The target is the tail tape measure protein from a Calditrichota bacterium, and the sequence used here may be only one domain of it.

Target sequence: MGTGMPDPKTIVDSVADGALEVAEAPARVAKNVADVCSIFASEVQGNMETVKGHLPDDPAVLPDVAVKAVGQTVHAGIGIFEGVGKGIMDTVAGVKNQIRRVTG

The binder is a 92-residue minibinder made of two helices joined by a short loop.

Starting design: EEEEEEEEEEEEEEAEEEEEEIIWLIIFLVVLDAIKIVIKVGLHILVASGGPDVSAIQALANLEIAMDDLDIFILRYLREAIRRLRRRRRRR

Backbone model:
Amino acid sequence: MGTGMPDPKTIVDSVADGALEVAEAPARVAKNVADVCSIFASEVQGNMETVKGHLPDDPAVLPDVAVKAVGQTVHAGIGIFEGVGKGIMDTVAGVKNQIRRVTG
Amino acid sequence: EEEEEEEEEEEEEEAEEEEEEIIWLIIFLVVLDAIKIVIKVGLHILVASGGPDVSAIQALANLEIAMDDLDIFILRYLREAIRRLRRRRRRR
């Protein structure tokens, strides 16, 4: 303990916490993707209600909703990809933090 | 004679509007297919991740069912639009 070397308890705790960081990766991915999917589902449902509420009386609603839906769909696809990437990167950051806890 | 020509122009404009509506209905059906793909990808990832967010999984599953109902609604409306266009062409 007076040598600056990490204490064995700190090493064990860091290994355990690092393992927890990795084990939490699927949950991080799921949370990020769920947030994107929840927003997208709400947007799609709103678009469907708009179409149903205006047809057949106002067919001009079709181009407006179609253009909006394309943008929302592209954004959702990108958001899912980014949500997976963020979940992985947050896991890497958590593991790095546990490594630094032992090494420095 | 002038009245007849003007009536023909109005009938052609109405038919063109109906044709445009039919085109956009078809485009919208294609967009719905793209939406279904995104929903399936999202649902697959959520299930594969084993996450506890059951509400998002349920929302996507319910949305797939609602989208099937919307497909039927749009196809029915498309069929009616086509029938209206055929009646315009035959009467005129």

Helix 1 lays a mostly greasy face along the target: Trp24 meets the target's Leu62, Pro63 and Ala66, Phe28 meets Val51, Val65 and Ala66, and Leu46 meets Ala30, Val33 and Ala34. In the loop, Asp53 rests on the target's Ala34. Helix 2 adds a second strip, where Leu63 reaches Ala41, Val44, Gln45 and Met48, Leu70 touches Met48 and Lys52, and Phe73 covers Lys52 and Leu55. The structures and the binding outcomes below are all computed estimates, and only experiments could confirm them.

Each mutant is compared with the parent sequence, meaning the best design so far. At first, that is the starting design. Try to answer each question before reading on.

### Trial 1: L25N/V38F/M67T/Y77K

Is the L25N/V38F/M67T/Y77K mutant, with two changes in each helix, a poorer binder of the target than the parent sequence?

Prediction: Yes, a poorer binder. In the parent sequence, Leu25 sits on the target's Leu62, Val38 on Phe40 and Thr73, and Tyr77 on Leu55, while Met67 only grazes Val44 and Met48. The mutant's modelled placement is too uncertain to read new contacts. Polar side chains replacing greasy ones may contribute, but the four changes cannot be separated. The parent sequence stays.

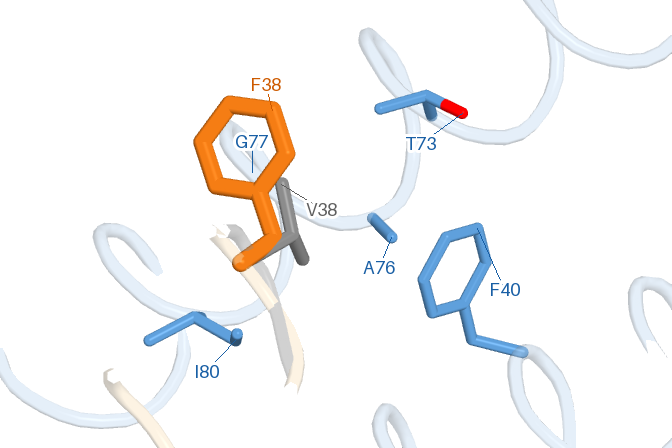
Close-up of V38F laid onto the earlier design's pose, with the old side chain gray, the new one orange and the target's Phe40, Thr73, Ala76, Gly77 and Ile80 blue. Each close-up shows one of several predicted models, with close polar atoms joined by dashes; the discussion ignores those that don't recur across predictions.

### Trial 2: G42W

Should I expect G42W, in helix 1, to leave binding to the target intact, or change it?

Prediction: Change it, for the worse. Gly42 has no side chain and lies lightly against the target's Val33, Cys37 and Ile80. Tryptophan is the bulkiest residue available, so crowding is a likely reason, though the model gives no reliable pose to show it. The parent sequence is kept.

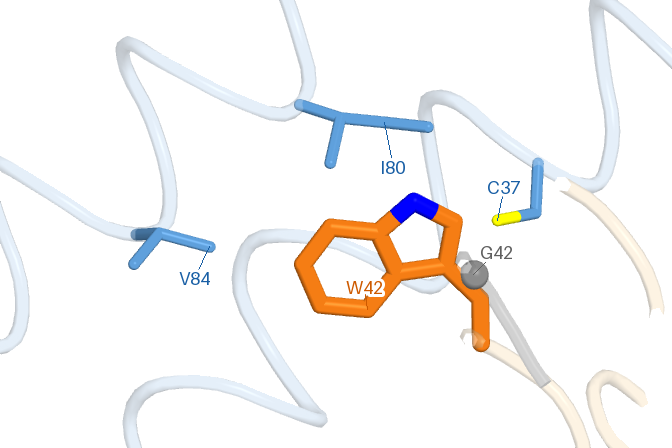
Close-up of G42W with the target's Cys37, Ile80 and Val84.

### Trial 3: I45W

Should I prioritize I45W, near the end of helix 1, when choosing which binders to make?

Prediction: No, deprioritize it; binding falls. Ile45 rests on the target's Val33, a contact between two compact greasy side chains. Tryptophan is also greasy but much larger, so size is the probable problem. Again the mutant's pose is too uncertain to check, and the change is dropped.

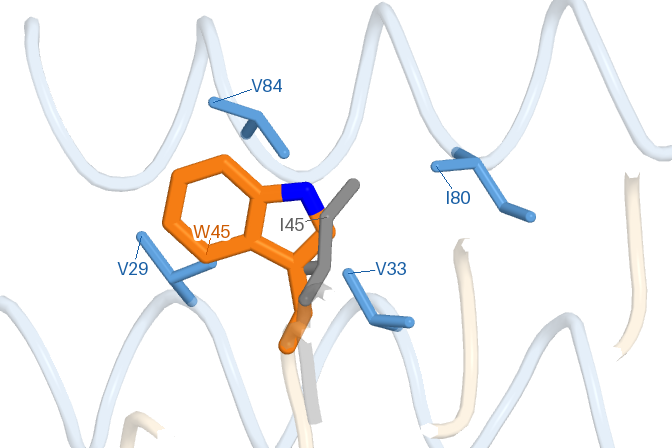
Close-up of I45W with the target's Val29, Val33, Ile80 and Val84.

### Trial 4: L70F

Does the L70F mutant, changed in helix 2, represent an improvement in binding to the target?

Prediction: Yes, a large improvement. Leu70 touches the target's Met48 and Lys52; Phe70 keeps both and adds Val51. Elsewhere, the binder's Ile35 gains Thr73 and its Met67 gains a firmer hold on Met48. The larger aromatic surface probably suits this patch better. L70F is carried forward into the new parent sequence.

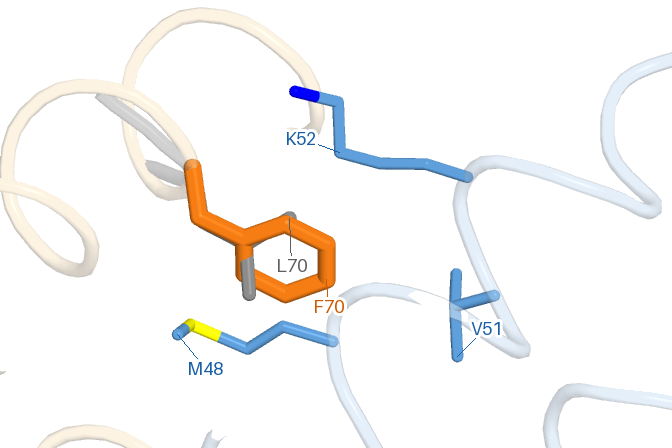
Close-up of L70F with the target's Met48, Val51 and Lys52.

### Trial 5: F73Y

Is F73Y, one helical turn further along helix 2, likely to make the binder stickier toward the target?

Prediction: No, likely unchanged. Phe73 covers the target's Lys52 and Leu55, and Tyr73 does the same. The ring remains and only a hydroxyl is added, which plausibly explains the tie. The binder's Met67 also picks up Val44, without visible benefit. The parent sequence stays as it is.

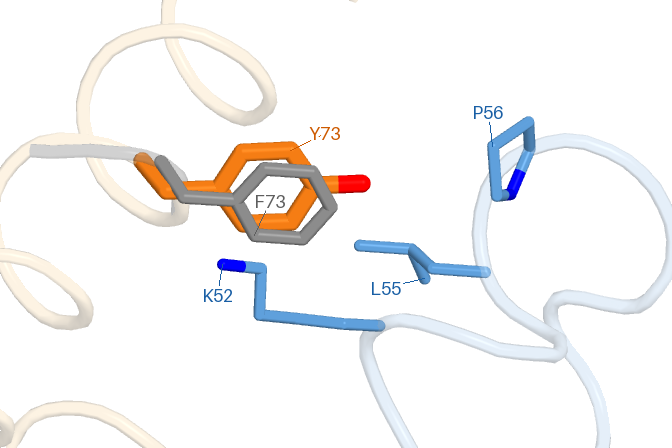
Close-up of F73Y with the target's Lys52, Leu55 and Pro56.

### Trial 6: A66G

Is the A66G mutant, changed in helix 2, a poorer binder of the target than the parent sequence?

Prediction: No, an equivalent binder. Ala66 makes only faint contact with the target's Met48, and so does Gly66. Removing one small methyl group there probably costs little. Met67 again gains Val44, and again the outcome does not move. The change is not carried forward.

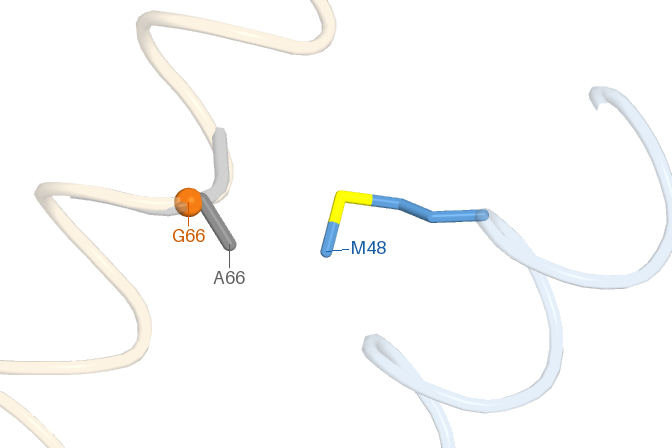
Close-up of A66G with the target's Met48.

### Trial 7: E20R/A66K/D71M/F73Y

Should I expect E20R/A66K/D71M/F73Y, one change in helix 1 and three in helix 2, to leave binding to the target intact, or change it?

Prediction: Change it, for the better. The contacts do not explain why. Positions 20 and 71 have no steady target contact before or after. Lys66 lightly touches the target's Gln45 and Met48, while Tyr73 loosens its hold, just brushing Leu55. Met67 gains Val44, but that also happens in the two preceding ties. F73Y alone is neutral, so the gain belongs to the combination or to an untested member of it. All four changes join the parent sequence.

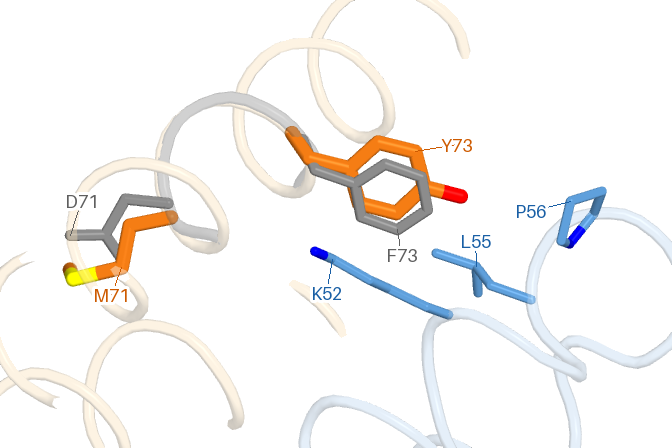
Close-up of F73Y and D71M with the target's Lys52, Leu55 and Pro56.

### Trial 8: D53E

Should I prioritize D53E, in the loop between the helices, when choosing which binders to make?

Prediction: Yes, prioritize it; binding rises. In this parent sequence Asp53 only skims the target's Ala34. Glu53 sits firmly against Ala30, Lys31 and Ala34, and neighbouring Pro52 gains Ala30. Glutamate keeps the negative charge on a longer side chain, which likely helps it reach positively charged Lys31. D53E is carried forward.

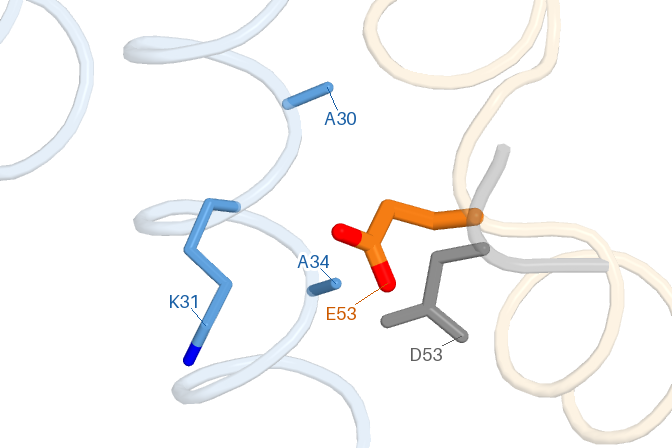
Close-up of D53E with the target's Ala30, Lys31 and Ala34.

### Trial 9: I35Y

Does the I35Y mutant, changed in helix 1, represent an improvement in binding to the target?

Prediction: No, a regression. Ile35 nestles against the target's Phe40, Val44 and Thr73. Tyr35 keeps the first two, trades Thr73 for Ala69, and forms hydrogen bonds to Asn47 and Gln72. Meanwhile, the binder's Val31 loses Val70 and its Tyr73 loses Lys52. The bulkier, more polar side chain probably disturbs a greasy fit, and its new hydrogen bonds do not compensate. Ile35 stays.

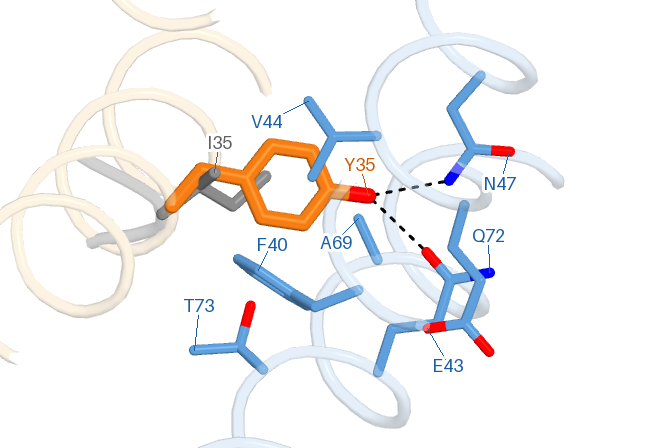
Close-up of I35Y with the target's Phe40, Glu43, Val44, Asn47, Ala69, Gln72 and Thr73.

### Trial 10: E17A

Is E17A, in the early part of helix 1, likely to make the binder stickier toward the target?

Prediction: No, likely unchanged. Neither Glu17 nor Ala17 has a steady contact with the target, so removing this charge has little to disturb at the interface. The parent sequence remains.

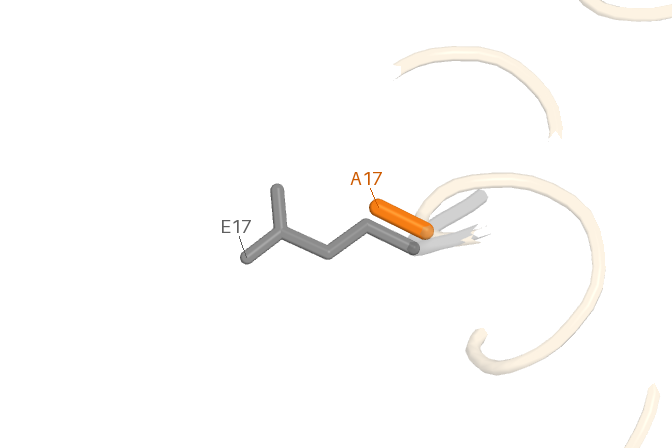
Close-up of E17A, with no target residue close enough to be drawn.

### Trial 11: L25G/I35R/L46F/Y77F

Is the L25G/I35R/L46F/Y77F mutant, with three changes in helix 1 and one in helix 2, a poorer binder of the target than the parent sequence?

Prediction: Yes, a poorer binder. Gly25 barely reaches the target's Leu62, where Leu25 sat firmly. Arg35 keeps Phe40, Val44 and Thr73, adds Ala69, and hydrogen-bonds to Asn47, Gln72 and Thr73. Phe46 holds Ala34 and gains Cys37 but gives up Ala30 and Val33. Phe77 keeps Leu55 and adds Pro56 and Leu62. Around the loop, Ser49 loses Ala30, and Glu53 loses Ala30 and Lys31. Lost greasy contact at position 25 may matter, but no single change can be blamed. None is kept.

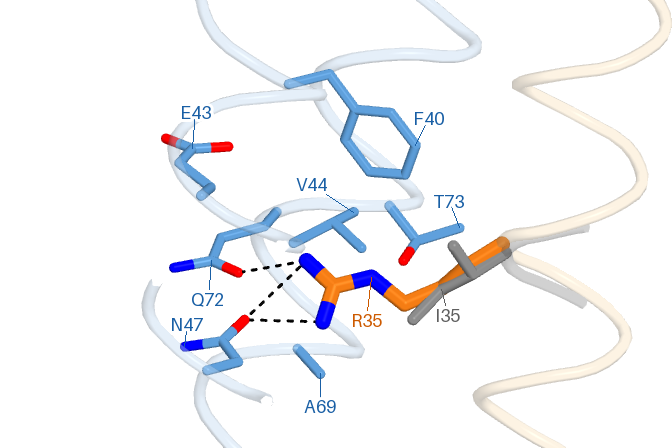
Close-up of I35R with the target's Phe40, Glu43, Val44, Asn47, Ala69, Gln72 and Thr73.

### Trial 12: I45P

Should I expect I45P, in helix 1, to leave binding to the target intact, or change it?

Prediction: Change it, for the worse. Pro45 still meets the target's Val33, as Ile45 does, and the binder's Val38 gains Ala76. However, Ile39 loses Phe40, while Ser49 and Pro52 both lose Ala30. Proline fits poorly within a helix, so the harm probably comes through the backbone. Ile45 is retained.

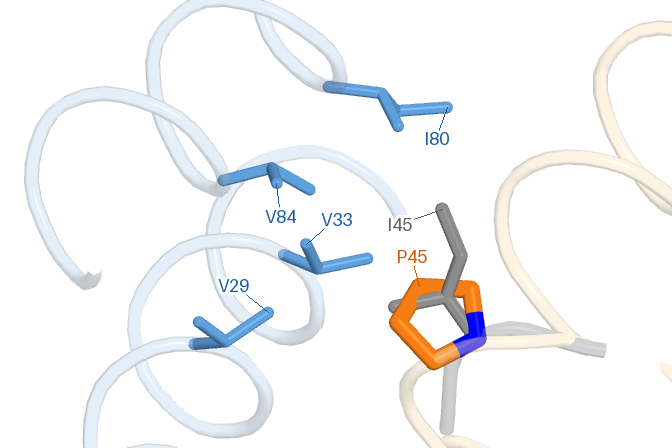
Close-up of I45P with the target's Val29, Val33, Ile80 and Val84.

### Trial 13: Y73R

Should I prioritize Y73R, in helix 2, when choosing which binders to make?

Prediction: No particular reason; binding is unchanged. Tyr73 covers the target's Lys52 and Leu55, whereas Arg73 keeps only Lys52. The binder's Trp24 gains Leu62, which might offset the loss. The parent sequence keeps Tyr73.

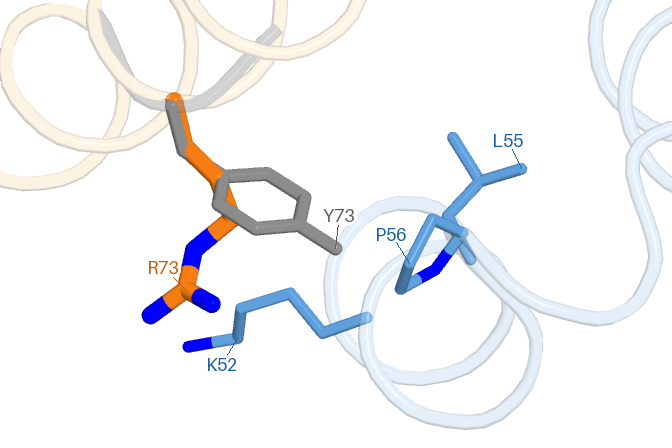
Close-up of Y73R with the target's Lys52, Leu55 and Pro56.

### Trial 14: F70L

Does the F70L mutant, which restores the starting residue in helix 2, represent an improvement in binding to the target?

Prediction: No, a regression. Leu70 keeps the target's Met48 and Lys52 but loses Val51. The binder's Ile39 also lets go of Phe40, and Tyr73 of Lys52. Losing the aromatic ring is the likely cause, in line with the earlier gain from L70F. Phe70 stays.

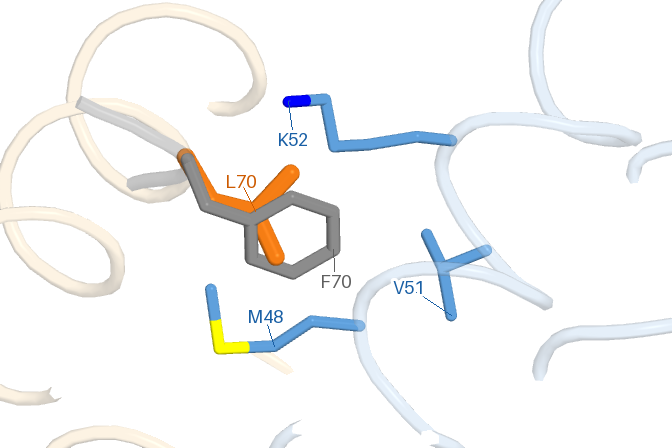
Close-up of F70L with the target's Met48, Val51 and Lys52.

### Trial 15: F70Y

Is F70Y, at the same position in helix 2, likely to make the binder stickier toward the target?

Prediction: No, likely unchanged. Tyr70 still rests on the target's Met48 and its side chain hydrogen-bonds to that residue's backbone, but it gives up Val51 and Lys52. Trp24 gains Leu62 and Leu25 gains Leu55, while Met67 loses Val44. Keeping an aromatic ring may be what preserves the result. The parent sequence does not change.

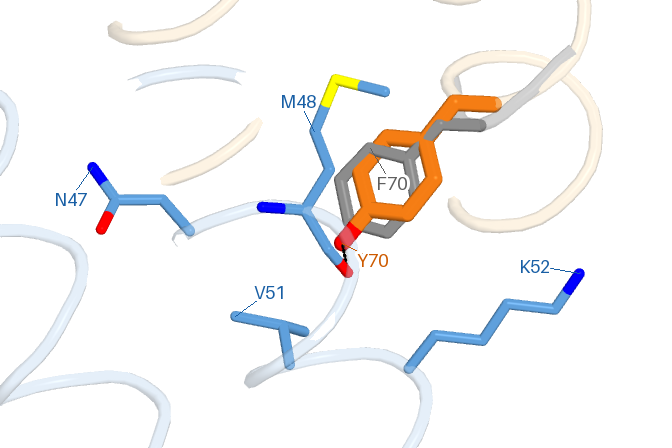
Close-up of F70Y with the target's Asn47, Met48, Val51 and Lys52.

### Trial 16: V38L/L46Q/F70E/Y73F

Is the V38L/L46Q/F70E/Y73F mutant, with two changes in each helix, a poorer binder of the target than the parent sequence?

Prediction: Yes, a much poorer binder. Leu38 keeps the target's Phe40 and adds Ala76, Gly77 and Ile80. Gln46 swaps its packing on Ala30, Val33 and Ala34 for a hydrogen bond to Ala30's backbone. Glu70 retains only Met48, and Phe73 matches Tyr73's contacts. Elsewhere, Leu25 gains Leu55 and Leu32 gains Met48, but Val31 loses Val70, Ile39 loses Phe40 and Ser49 loses Ala30. Placing polar or charged groups at greasy positions 46 and 70 is a plausible cause, though their shares cannot be separated. All four changes are dropped.

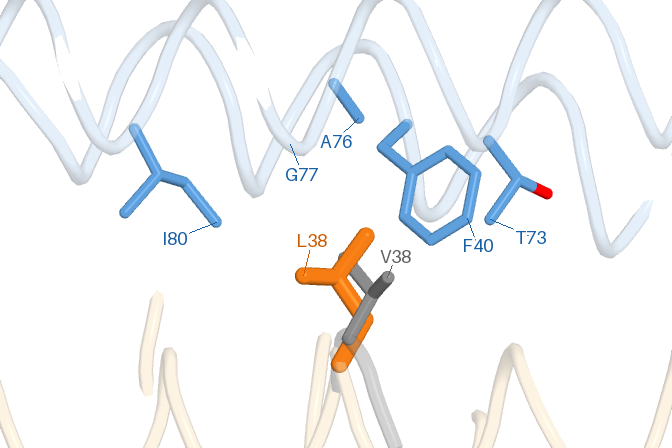
Close-up of V38L with the target's Phe40, Thr73, Ala76, Gly77 and Ile80.

### Trial 17: S49V

Should I expect S49V, near the end of helix 1, to leave binding to the target intact, or change it?

Prediction: Leave it intact. Ser49 and Val49 both touch the target's Pro26 and Ala30, and only Pro52's contact with Ala30 disappears. Both side chains are small, which probably explains the tolerance. Ser49 stays.

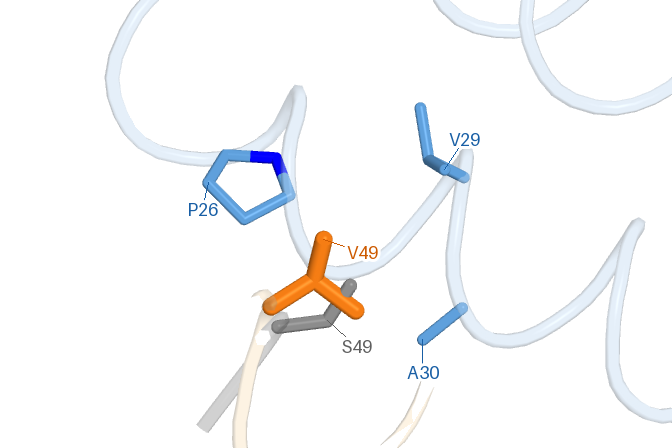
Close-up of S49V with the target's Pro26, Val29 and Ala30.

### The best design

The best design is the parent sequence left after trial 8. It carries L70F, E20R/A66K/D71M/F73Y and D53E, and is predicted to bind far better than the starting design.

Final sequence: EEEEEEEEEEEEEEAEEEEREIIWLIIFLVVLDAIKIVIKVGLHILVASGGPEVSAIQALANLEIKMDDFMIYILRYLREAIRRLRRRRRRR

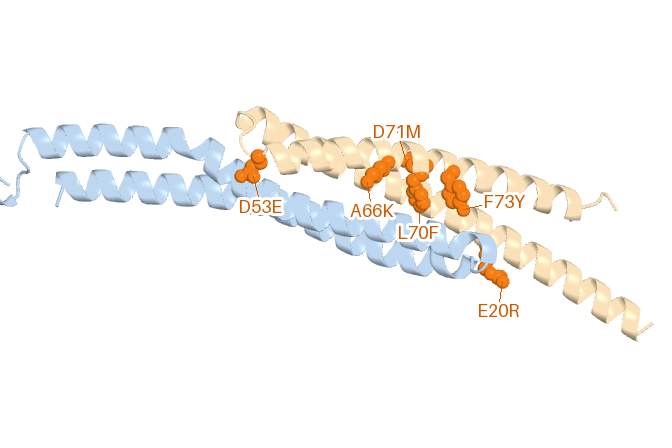
The whole final complex, with the target pale blue, the binder pale orange and the side chains that differ from the start shown as orange spheres.

### What this target wants from a binder

The predictions favor a long greasy face on helix 1, a second strip on helix 2 and an acidic residue in the loop. Position 70 gives the clearest lesson: beside the target's Met48, phenylalanine and tyrosine perform alike and leucine is worse. Glutamate there appears only in a failed combination, so its own cost is unknown. At position 53, glutamate is favored over aspartate, near the target's Lys31.

Shape matters on helix 1. Position 35 favors isoleucine over tyrosine, even though tyrosine adds hydrogen bonds. Position 45 also favors isoleucine, with both bulky tryptophan and helix-disrupting proline predicted to be worse. Position 42 should avoid tryptophan, and glycine is the safe choice.

Other places are forgiving. Position 73 accepts phenylalanine, tyrosine or arginine, position 49 accepts serine or valine, and position 17, away from the target, accepts alanine. Glycine matches alanine at position 66, while lysine there is tested only within the successful group.

Leu25, Val38 and Leu46 change only in failed combinations, so keeping them greasy is cautious advice, not an isolated finding. Trp24, Phe28 and Leu63 contact the target but are never varied. Finally, a longer contact list is a weak guide on its own: some mutants gain contacts and are still predicted to bind worse.